# Fitting a nanobody to a tetratricopeptide repeat protein

The target, a tetratricopeptide repeat protein from Actinomycetes: MGILEEYERGKLFFEYGDYITAAKILEPVVAESPDDVAPRLMLARAYYHSAQLRKSERELRLILDHDPAEHYAHLMLGRCLQRQSRHDEAQPHLRIAQAMGI

The starting nanobody: EVQLLESGGGEVQPGGSLRLSCAASGFRISNYDMSWYRQAPGKQREWVSTIYSFGGTRYAESVKGRFTISRDNAKNTLYLQMSSLRAEDTAVYYCATDDDPAFVLSGPGTKYWGQGTLVTVKP

The predicted pose of the binder on its target:
Amino acid sequence: MGILEEYERGKLFFEYGDYITAAKILEPVVAESPDDVAPRLMLARAYYHSAQLRKSERELRLILDHDPAEHYAHLMLGRCLQRQSRHDEAQPHLRIAQAMGI
Amino acid sequence: EVQLLESGGGEVQPGGSLRLSCAASGFRISNYDMSWYRQAPGKQREWVSTIYSFGGTRYAESVKGRFTISRDNAKNTLYLQMSSLRAEDTAVYYCATDDDPAFVLSGPGTKYWGQGTLVTVKP
């Protein structure tokens, strides 16, 4: 199965709410296309909703390394840090997202 | 704030061509999977085409070979080139993200939509 078909399959499991399976499918997709934000953001979301917060944080920081202005990644990273009780670290990211209207 | 604004619709003869545009603001389209949908009178909204952030396109069987999805990342604009138009292509066309960027923390099922542009193919 090609990379696009695997990405579509991962999104389907995410839409079904099976976040653990979605993450497992999306991991090799992201590895094959590491500079693309959409699959990495979907993987970060799958980790976030399956309480794999450190893995979600790592993927979000990689998005921001590539595109520092991706304000939805800032929002999610801020929320991810809040869920880890890292409130001081979360605030700069949440402020960036708020300044962009989100 | 996220906005999607479709344009380029109009009346066209059968066999004719149109190019639809979707100007996006509030997010970078290169970072998201982008789609076109359409809704004919009295019918459910149906998927037409998707362009993925990492490359690759998908088309509904009914438009394959006739429609081409593309994007211009510098203009933050999504396109749908339609050719060999038929009466059944008459519909309001919408561009969409697969998920609403403003609800990135939400679970599945949320799409962000433009307001649509009408395409009428004359009988």
């Amino acid at each position: 199965m090609g990379i696009l078909e695997e990405y579509e399959r991962g999104k389907l499991f995410f839409e079904y709410g099976d976040y653990i399976t979605a993450a497992k499918i999306l991991e090799p997709v992201v590895a094959e296309s590491p500079d693309d934000v959409a699959p990495r953001l979907m993987l970060a979301r799958a980790y976030y909703h399956s309480a794999q917060l450190r893995k979600s944080e790592r993927e979000l920081r990689l998005i921001l390394d590539h595109d520092p202005a991706e304000h939805y990644a800032h929002l999610m990273l801020g929320r991810c840090l809040q869920r880890q009780s890292r409130h001081d670290e979360a605030q700069p990211h949440l402020r960036i997202a708020q300044a962009m209207g989100i | 704030e996220v906005q999607l604004l479709e344009s380029g619709g109009g009346e066209v003869q059968p066999g004719g061509s149109l190019r639809l545009s979707c100007a996006a603001s509030g997010f970078r389209i290169s970072n998201y999977d982008m789609s076109w949908y359409r809704q004919a009178p009295g019918k459910q909204r149906e998927w037409v085409s998707t362009i993925y952030s990492f490359g690759g396109t998908r088309y509904a069987e009914s438009v394959k070979g006739r429609f081409t999805i593309s994007r211009d990342n510098a203009k933050n604009t999504l396109y749908l080139q339609m050719s060999s138009l038929r009466a059944e292509d008459t519909a309001v066309y919408y561009c969409a993200t697969d998920d609403d960027p403003a609800f990135v923390l939400s679970g599945p099922g949320t799409k962000y939509w433009g307001q649509g542009t009408l395409v009428t193919v004359k009988p």

All structures and binding effects here come from computation, not measurement. Residues are numbered sequentially along each chain, without an antibody scheme.

The site is mostly helical. The nanobody's first binding loop, CDR1, reaches from target Tyr7 and Lys11 to Asp67 and Glu70. CDR2 lies against target Leu4 and Tyr7, while CDR3 covers target Arg45 and a largely nonpolar patch around Tyr72 and Met76. Each variant is compared with the incumbent, the best design so far.

## Across the binding loops

Problem: What happens with aspartate in place of both Ser53 and Val104, and proline in place of Leu105?

Solution: The calculation strongly disfavors this variant and finds no reliable pose. In the incumbent's CDR3, Val104 rests on target Leu41, Arg45 and Tyr72, and Leu105 on target Tyr48, Leu75, Met76 and Arg79. Charge and a constrained backbone may spoil that packing, though the mutations cannot be judged separately.

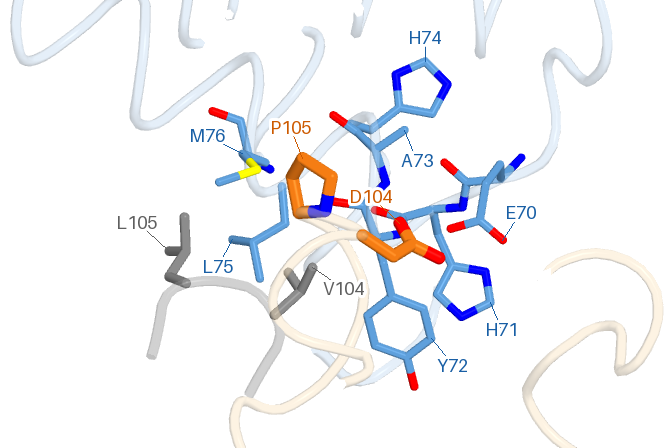
Asp104 and Pro105, overlaid on the earlier pose near target Tyr72, Leu75 and Met76, with old side chains gray, new ones orange and target residues blue. These views use one predicted model apiece and draw its polar contacts as dashes; the discussion ignores those that don't recur across predictions.

Problem: How does CDR1 take arginine in place of Tyr32 and glycine in place of Asp33?

Solution: The pair is disfavored. Arg32 forms a salt bridge with target Glu70 but lacks the tyrosine's packing against target Leu41. Gly33 gives up a hydrogen bond to target Tyr7 and a salt bridge to Lys11, and binder Asn31 loses its backbone bond to target Ala38.

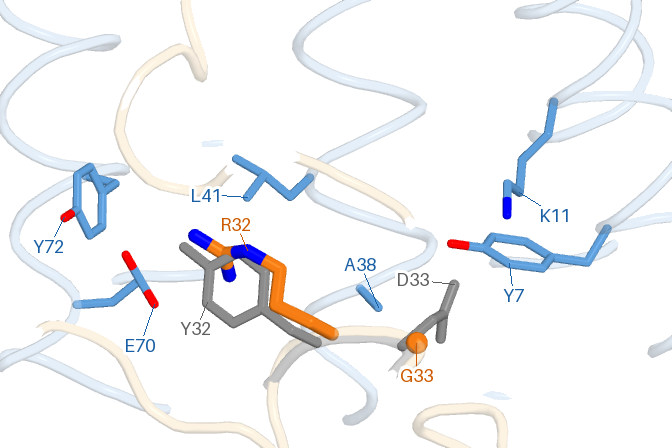
Arg32 and Gly33 with target Tyr7, Lys11, Leu41 and Glu70.

Problem: What about tryptophan in place of Asp33, alone?

Solution: It is heavily disfavored, leaving the pose uncertain. A small acid seems to suit target Tyr7 and Lys11 much better than a bulky, neutral ring.

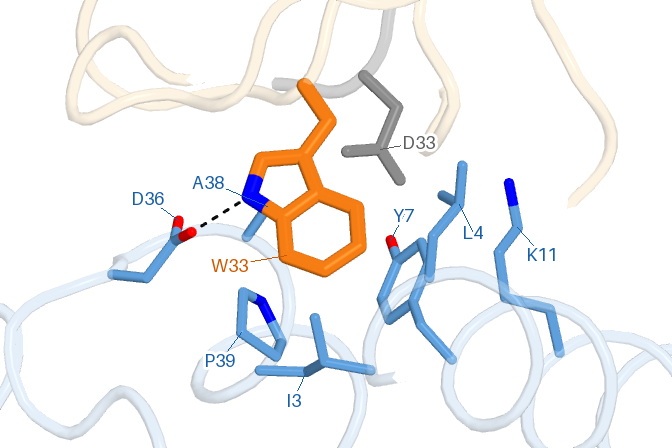
Trp33 with target Tyr7, Lys11 and Asp36.

Problem: What follows from arginine in place of Asn31, phenylalanine in place of Arg58 and histidine in place of Val104?

Solution: The calculation strongly disfavors them, and no dependable complex emerges. The incumbent's Asn31 hydrogen-bonds to target Asp67 and Glu70, and its Arg58 pairs with target Glu5 and Glu8. With every loop altered, the cause stays open.

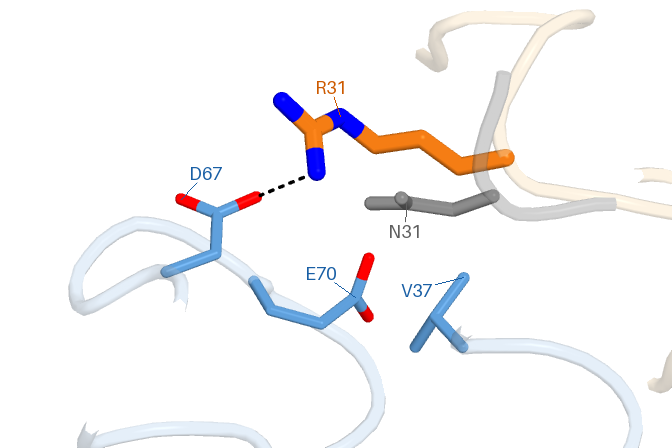
Arg31 with target Val37, Asp67 and Glu70.

Problem: How does CDR3 fare with isoleucine in place of Val104 and lysine in place of Thr110?

Solution: This variant is favored and becomes the incumbent. Ile104 packs against target Met76 instead of valine's partners, while position 110 makes no lasting contact before or after. Isoleucine's extra carbon plausibly reaches further across the nonpolar patch, but neither mutation is tested alone.

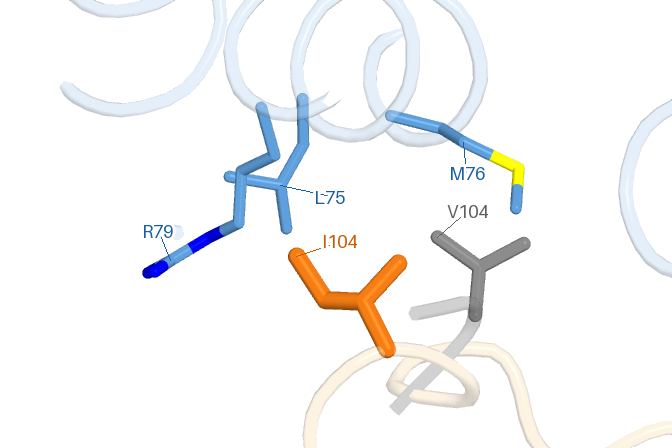
Ile104 near target Leu75, Met76 and Arg79, with the old binder overlaid on the new pose.

## Around the first helix and the acidic loops

Problem: What comes of lysine in place of Arg28, asparagine in place of Phe54 and phenylalanine in place of Ala102?

Solution: The calculation disfavors the combination. Lys28 keeps the salt bridge to target Asp67, and position 102 still only grazes target Tyr72. The likelier cost lies in CDR2, where Phe54 covers target Leu4, Tyr7, Asp36 and Pro39, and asparagine merely brushes Asp36.

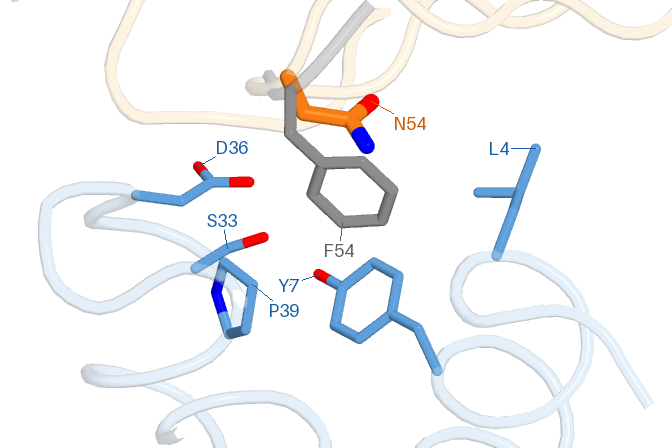
Asn54 with target Leu4, Tyr7, Asp36 and Pro39.

Problem: And proline in place of Gly109, in CDR3?

Solution: Proline is favored and carried forward. Glycine has no stable partner, whereas the proline ring sits against target Phe14 and Glu15. That packing, perhaps with a stiffer loop, appears to outweigh the contacts lost between binder Pro108 and target Glu15, and binder Gly26 and target His71.

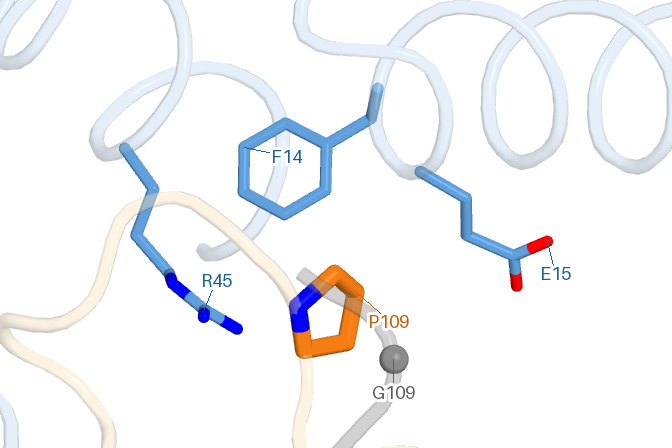
Pro109 with target Phe14, Glu15 and Arg45.

Problem: What is the effect of asparagine in place of Arg28, alanine in place of Gly55 and proline in place of Thr57?

Solution: Favored by the calculation, all three join the incumbent. Asn28 trades the salt bridge with target Asp67 for a hydrogen bond, Ala55 adds packing against target Leu4, and position 57 still has no steady contact. Binder Gly26 regains target His71, Ser53 bonds to target Asp36, and Phe54 reaches target Ser33, although Arg58 loses its salt bridges. No single mutation can take the credit.

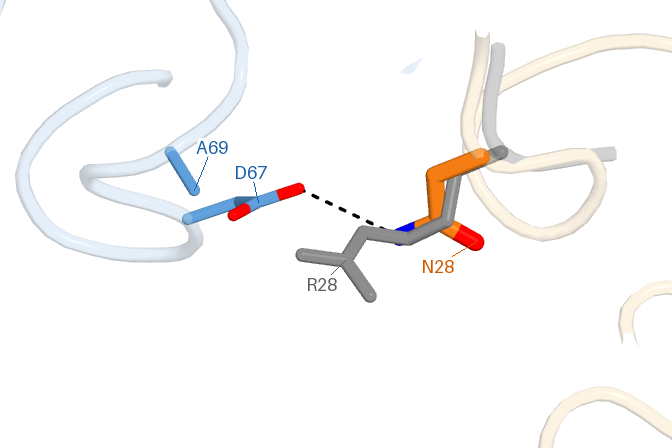
Asn28 with target Asp67 and Ala69.

Problem: What about valine in place of Asn31, asparagine in place of Phe54 and phenylalanine in place of Ala102?

Solution: This set is strongly disfavored, with no trustworthy pose. Valine cannot make Asn31's side-chain hydrogen bonds, so removing the Phe54 ring too probably loosens CDR1 and CDR2 together.

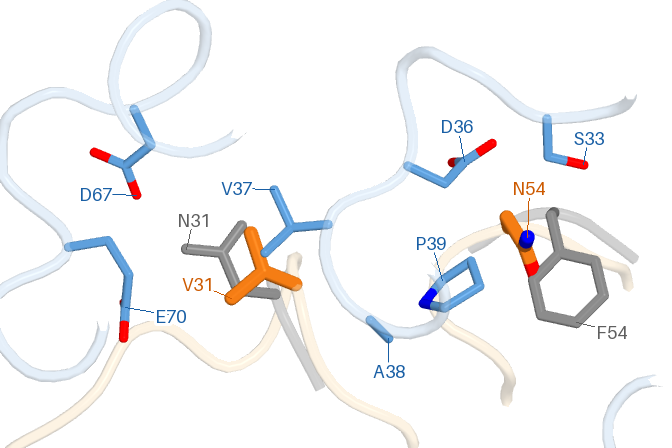
Val31 and Asn54, overlaid on the earlier pose near target Asp36, Pro39, Asp67 and Glu70.

## CDR3, the central helices and their flanks

Problem: Does serine in place of Gly107 matter?

Solution: The calculation is essentially indifferent, so glycine stays. Serine turns glancing contacts into packing against target Phe14, Tyr19 and His49, and hydrogen-bonds to Tyr19. Binder Ser106 loses its backbone bond to target His49, which may cancel the gain.

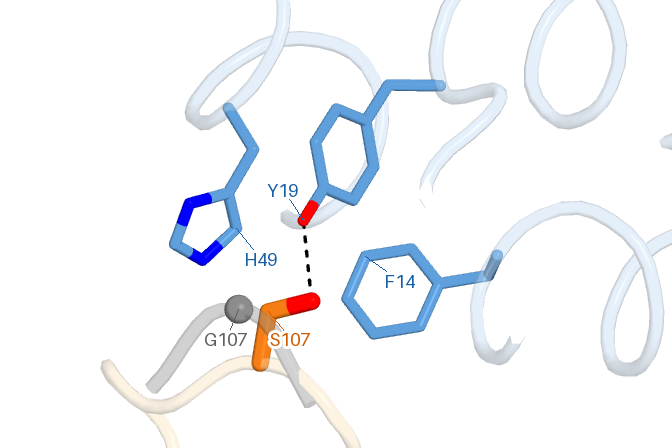
Ser107 with target Phe14, Tyr19 and His49.

Problem: How does the loop handle proline in place of Asp98, leucine in place of Ile104 and tyrosine in place of Leu105?

Solution: The variant is sharply disfavored. In the current incumbent, Ile104 spans target Leu41, Arg45, Tyr72 and Met76, of which leucine retains only Arg45. Tyr105 loses Leu105's packing, and position 98 has no stable contact either way. Shape, as well as hydrophobicity, seems to matter.

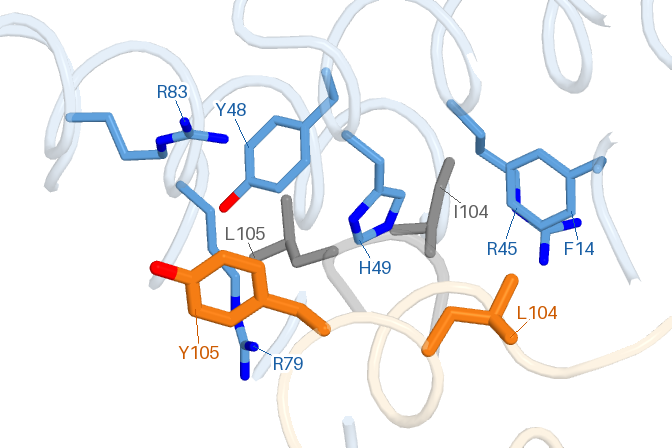
Leu104 and Tyr105 near target Arg45, His49 and Arg79, with the old binder overlaid on the new pose.

Problem: What happens with proline in place of Ala102 and aspartate in place of Ile104?

Solution: The calculation disfavors this by a wide margin. Position 102 still skims target Tyr72, but Asp104 disengages and binder Leu105 loses target His49 and Leu75. The cost of burying a carboxylate may be responsible.

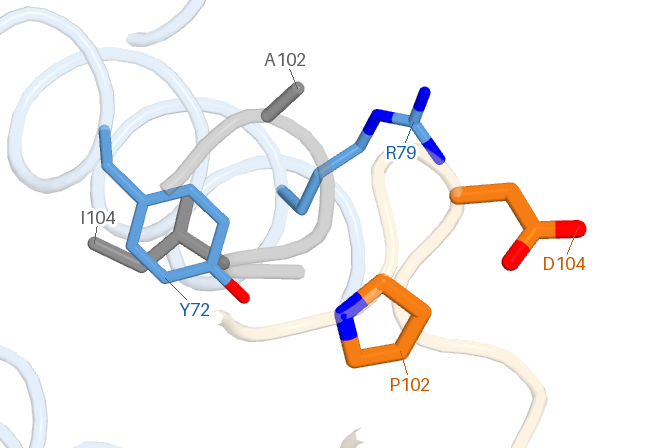
Pro102 and Asp104 near target Tyr72 and Arg79, with the old binder overlaid on the new pose.

Problem: What of arginine in place of Asn28, leucine in place of Ala102 and proline in place of Ile104?

Solution: Together they are strongly disfavored. Arg28 restores the salt bridge to target Asp67, and binder Leu102 meets target Ile102. However, Pro104 hardly reaches the target, binder Leu105 and Ser106 lose their backbone bonds to target His49, and binder Asp33 approaches the like-charged target Glu8.

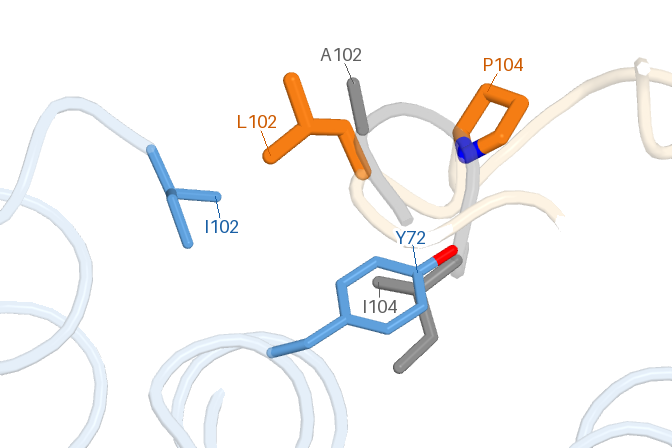
Leu102 and Pro104 near target Tyr72 and Ile102, with the old binder overlaid on the new pose.

Problem: How do glutamate in place of Tyr32 and lysine in place of both Ser53 and Phe103 fare?

Solution: They are heavily disfavored, and the pose is unresolved. The incumbent's Tyr32 bonds to target Glu70, its Ser53 bonds to target Asp36, and its Phe103 grazes target Arg45. Glu32 and Lys103 would each face a like charge, so repulsion is a reasonable guess.

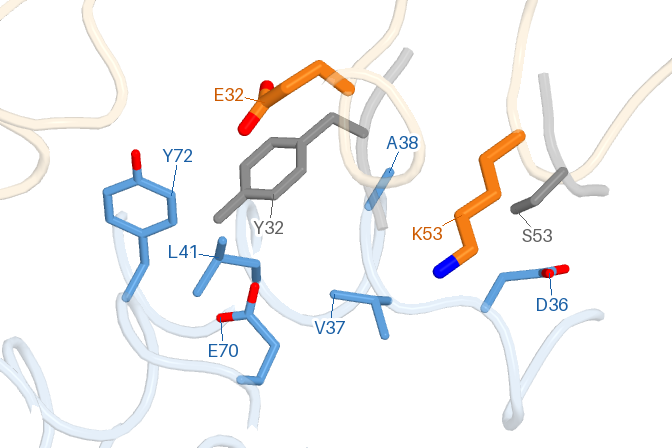
Glu32 and Lys53 with target Asp36, Leu41 and Glu70.

Problem: What does proline in place of Ile104 do by itself?

Solution: The calculation disfavors it. Pro104 keeps the backbone bond to target Arg45 and lies against Tyr72, Leu75 and Met76, but no longer packs against Leu41 or Arg45. A salt bridge gained between binder Asp98 and target Lys11 apparently fails to compensate.

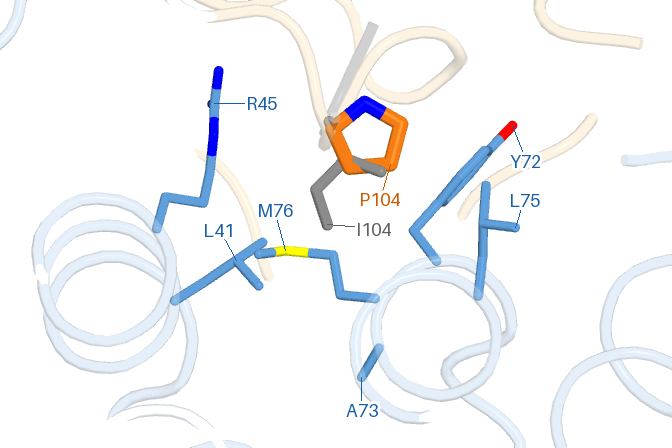
Pro104 with target Leu41, Arg45, Tyr72 and Met76.

Problem: And glutamine in place of Ile104, with tyrosine in place of Leu105?

Solution: This pair is strongly disfavored. Gln104 only brushes target Ile102, Tyr105 finds no lasting partner, and binder Ser106 loses its bond to target His49. Binder Phe103 now packs against target Leu75 and Met76, suggesting a shifted loop.

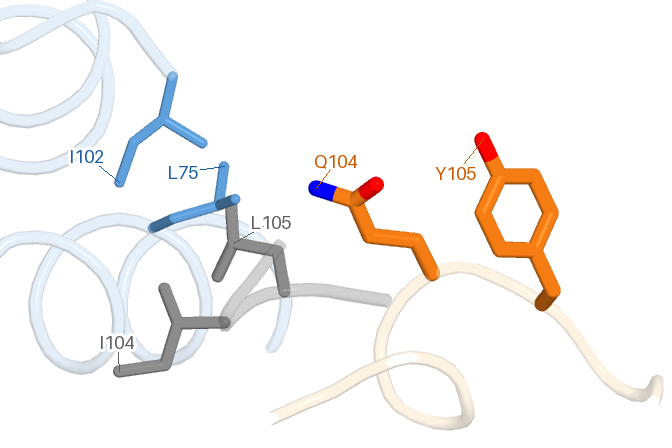
Gln104 and Tyr105 near target Leu75 and Ile102, with the old binder overlaid on the new pose.

## The whole interface

The best design carries Asn28, Ala55, Pro57, Ile104, Pro109 and Lys110. The calculation strongly favors it over the start and predicts its interface with confidence.

Its sequence: EVQLLESGGGEVQPGGSLRLSCAASGFNISNYDMSWYRQAPGKQREWVSTIYSFAGPRYAESVKGRFTISRDNAKNTLYLQMSSLRAEDTAVYYCATDDDPAFILSGPPKKYWGQGTLVTVKP

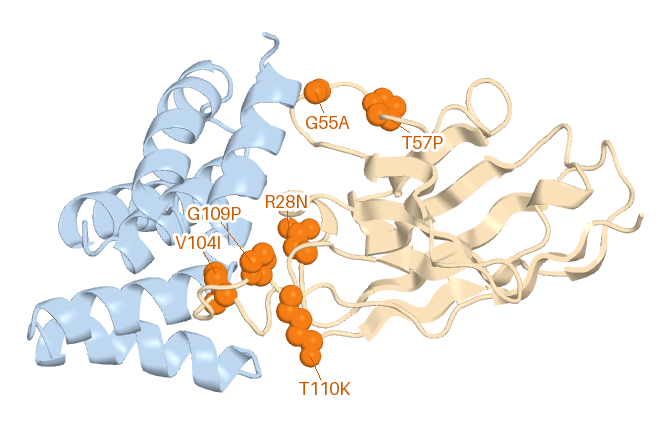
The final complex, with the target pale blue, the binder pale orange and side chains that differ from the start as orange spheres.

In CDR1, the predictions favor a small acid at 33 beside target Tyr7 and Lys11. Less directly, they support hydrogen-bonding Asn31 and Tyr32 facing the target's acidic loop. In CDR2, they point to an aromatic ring at 54 over target Leu4 and Tyr7, with room for alanine at 55.

In CDR3, they favor isoleucine at 104 and leucine at 105 on the nonpolar patch, backbone hydrogen bonds to target Arg45 and His49, and proline at 109 against target Phe14. They argue against bulk at 33, polar residues or proline at 104 and, from combined mutations only, asparagine at 54 or tyrosine at 105.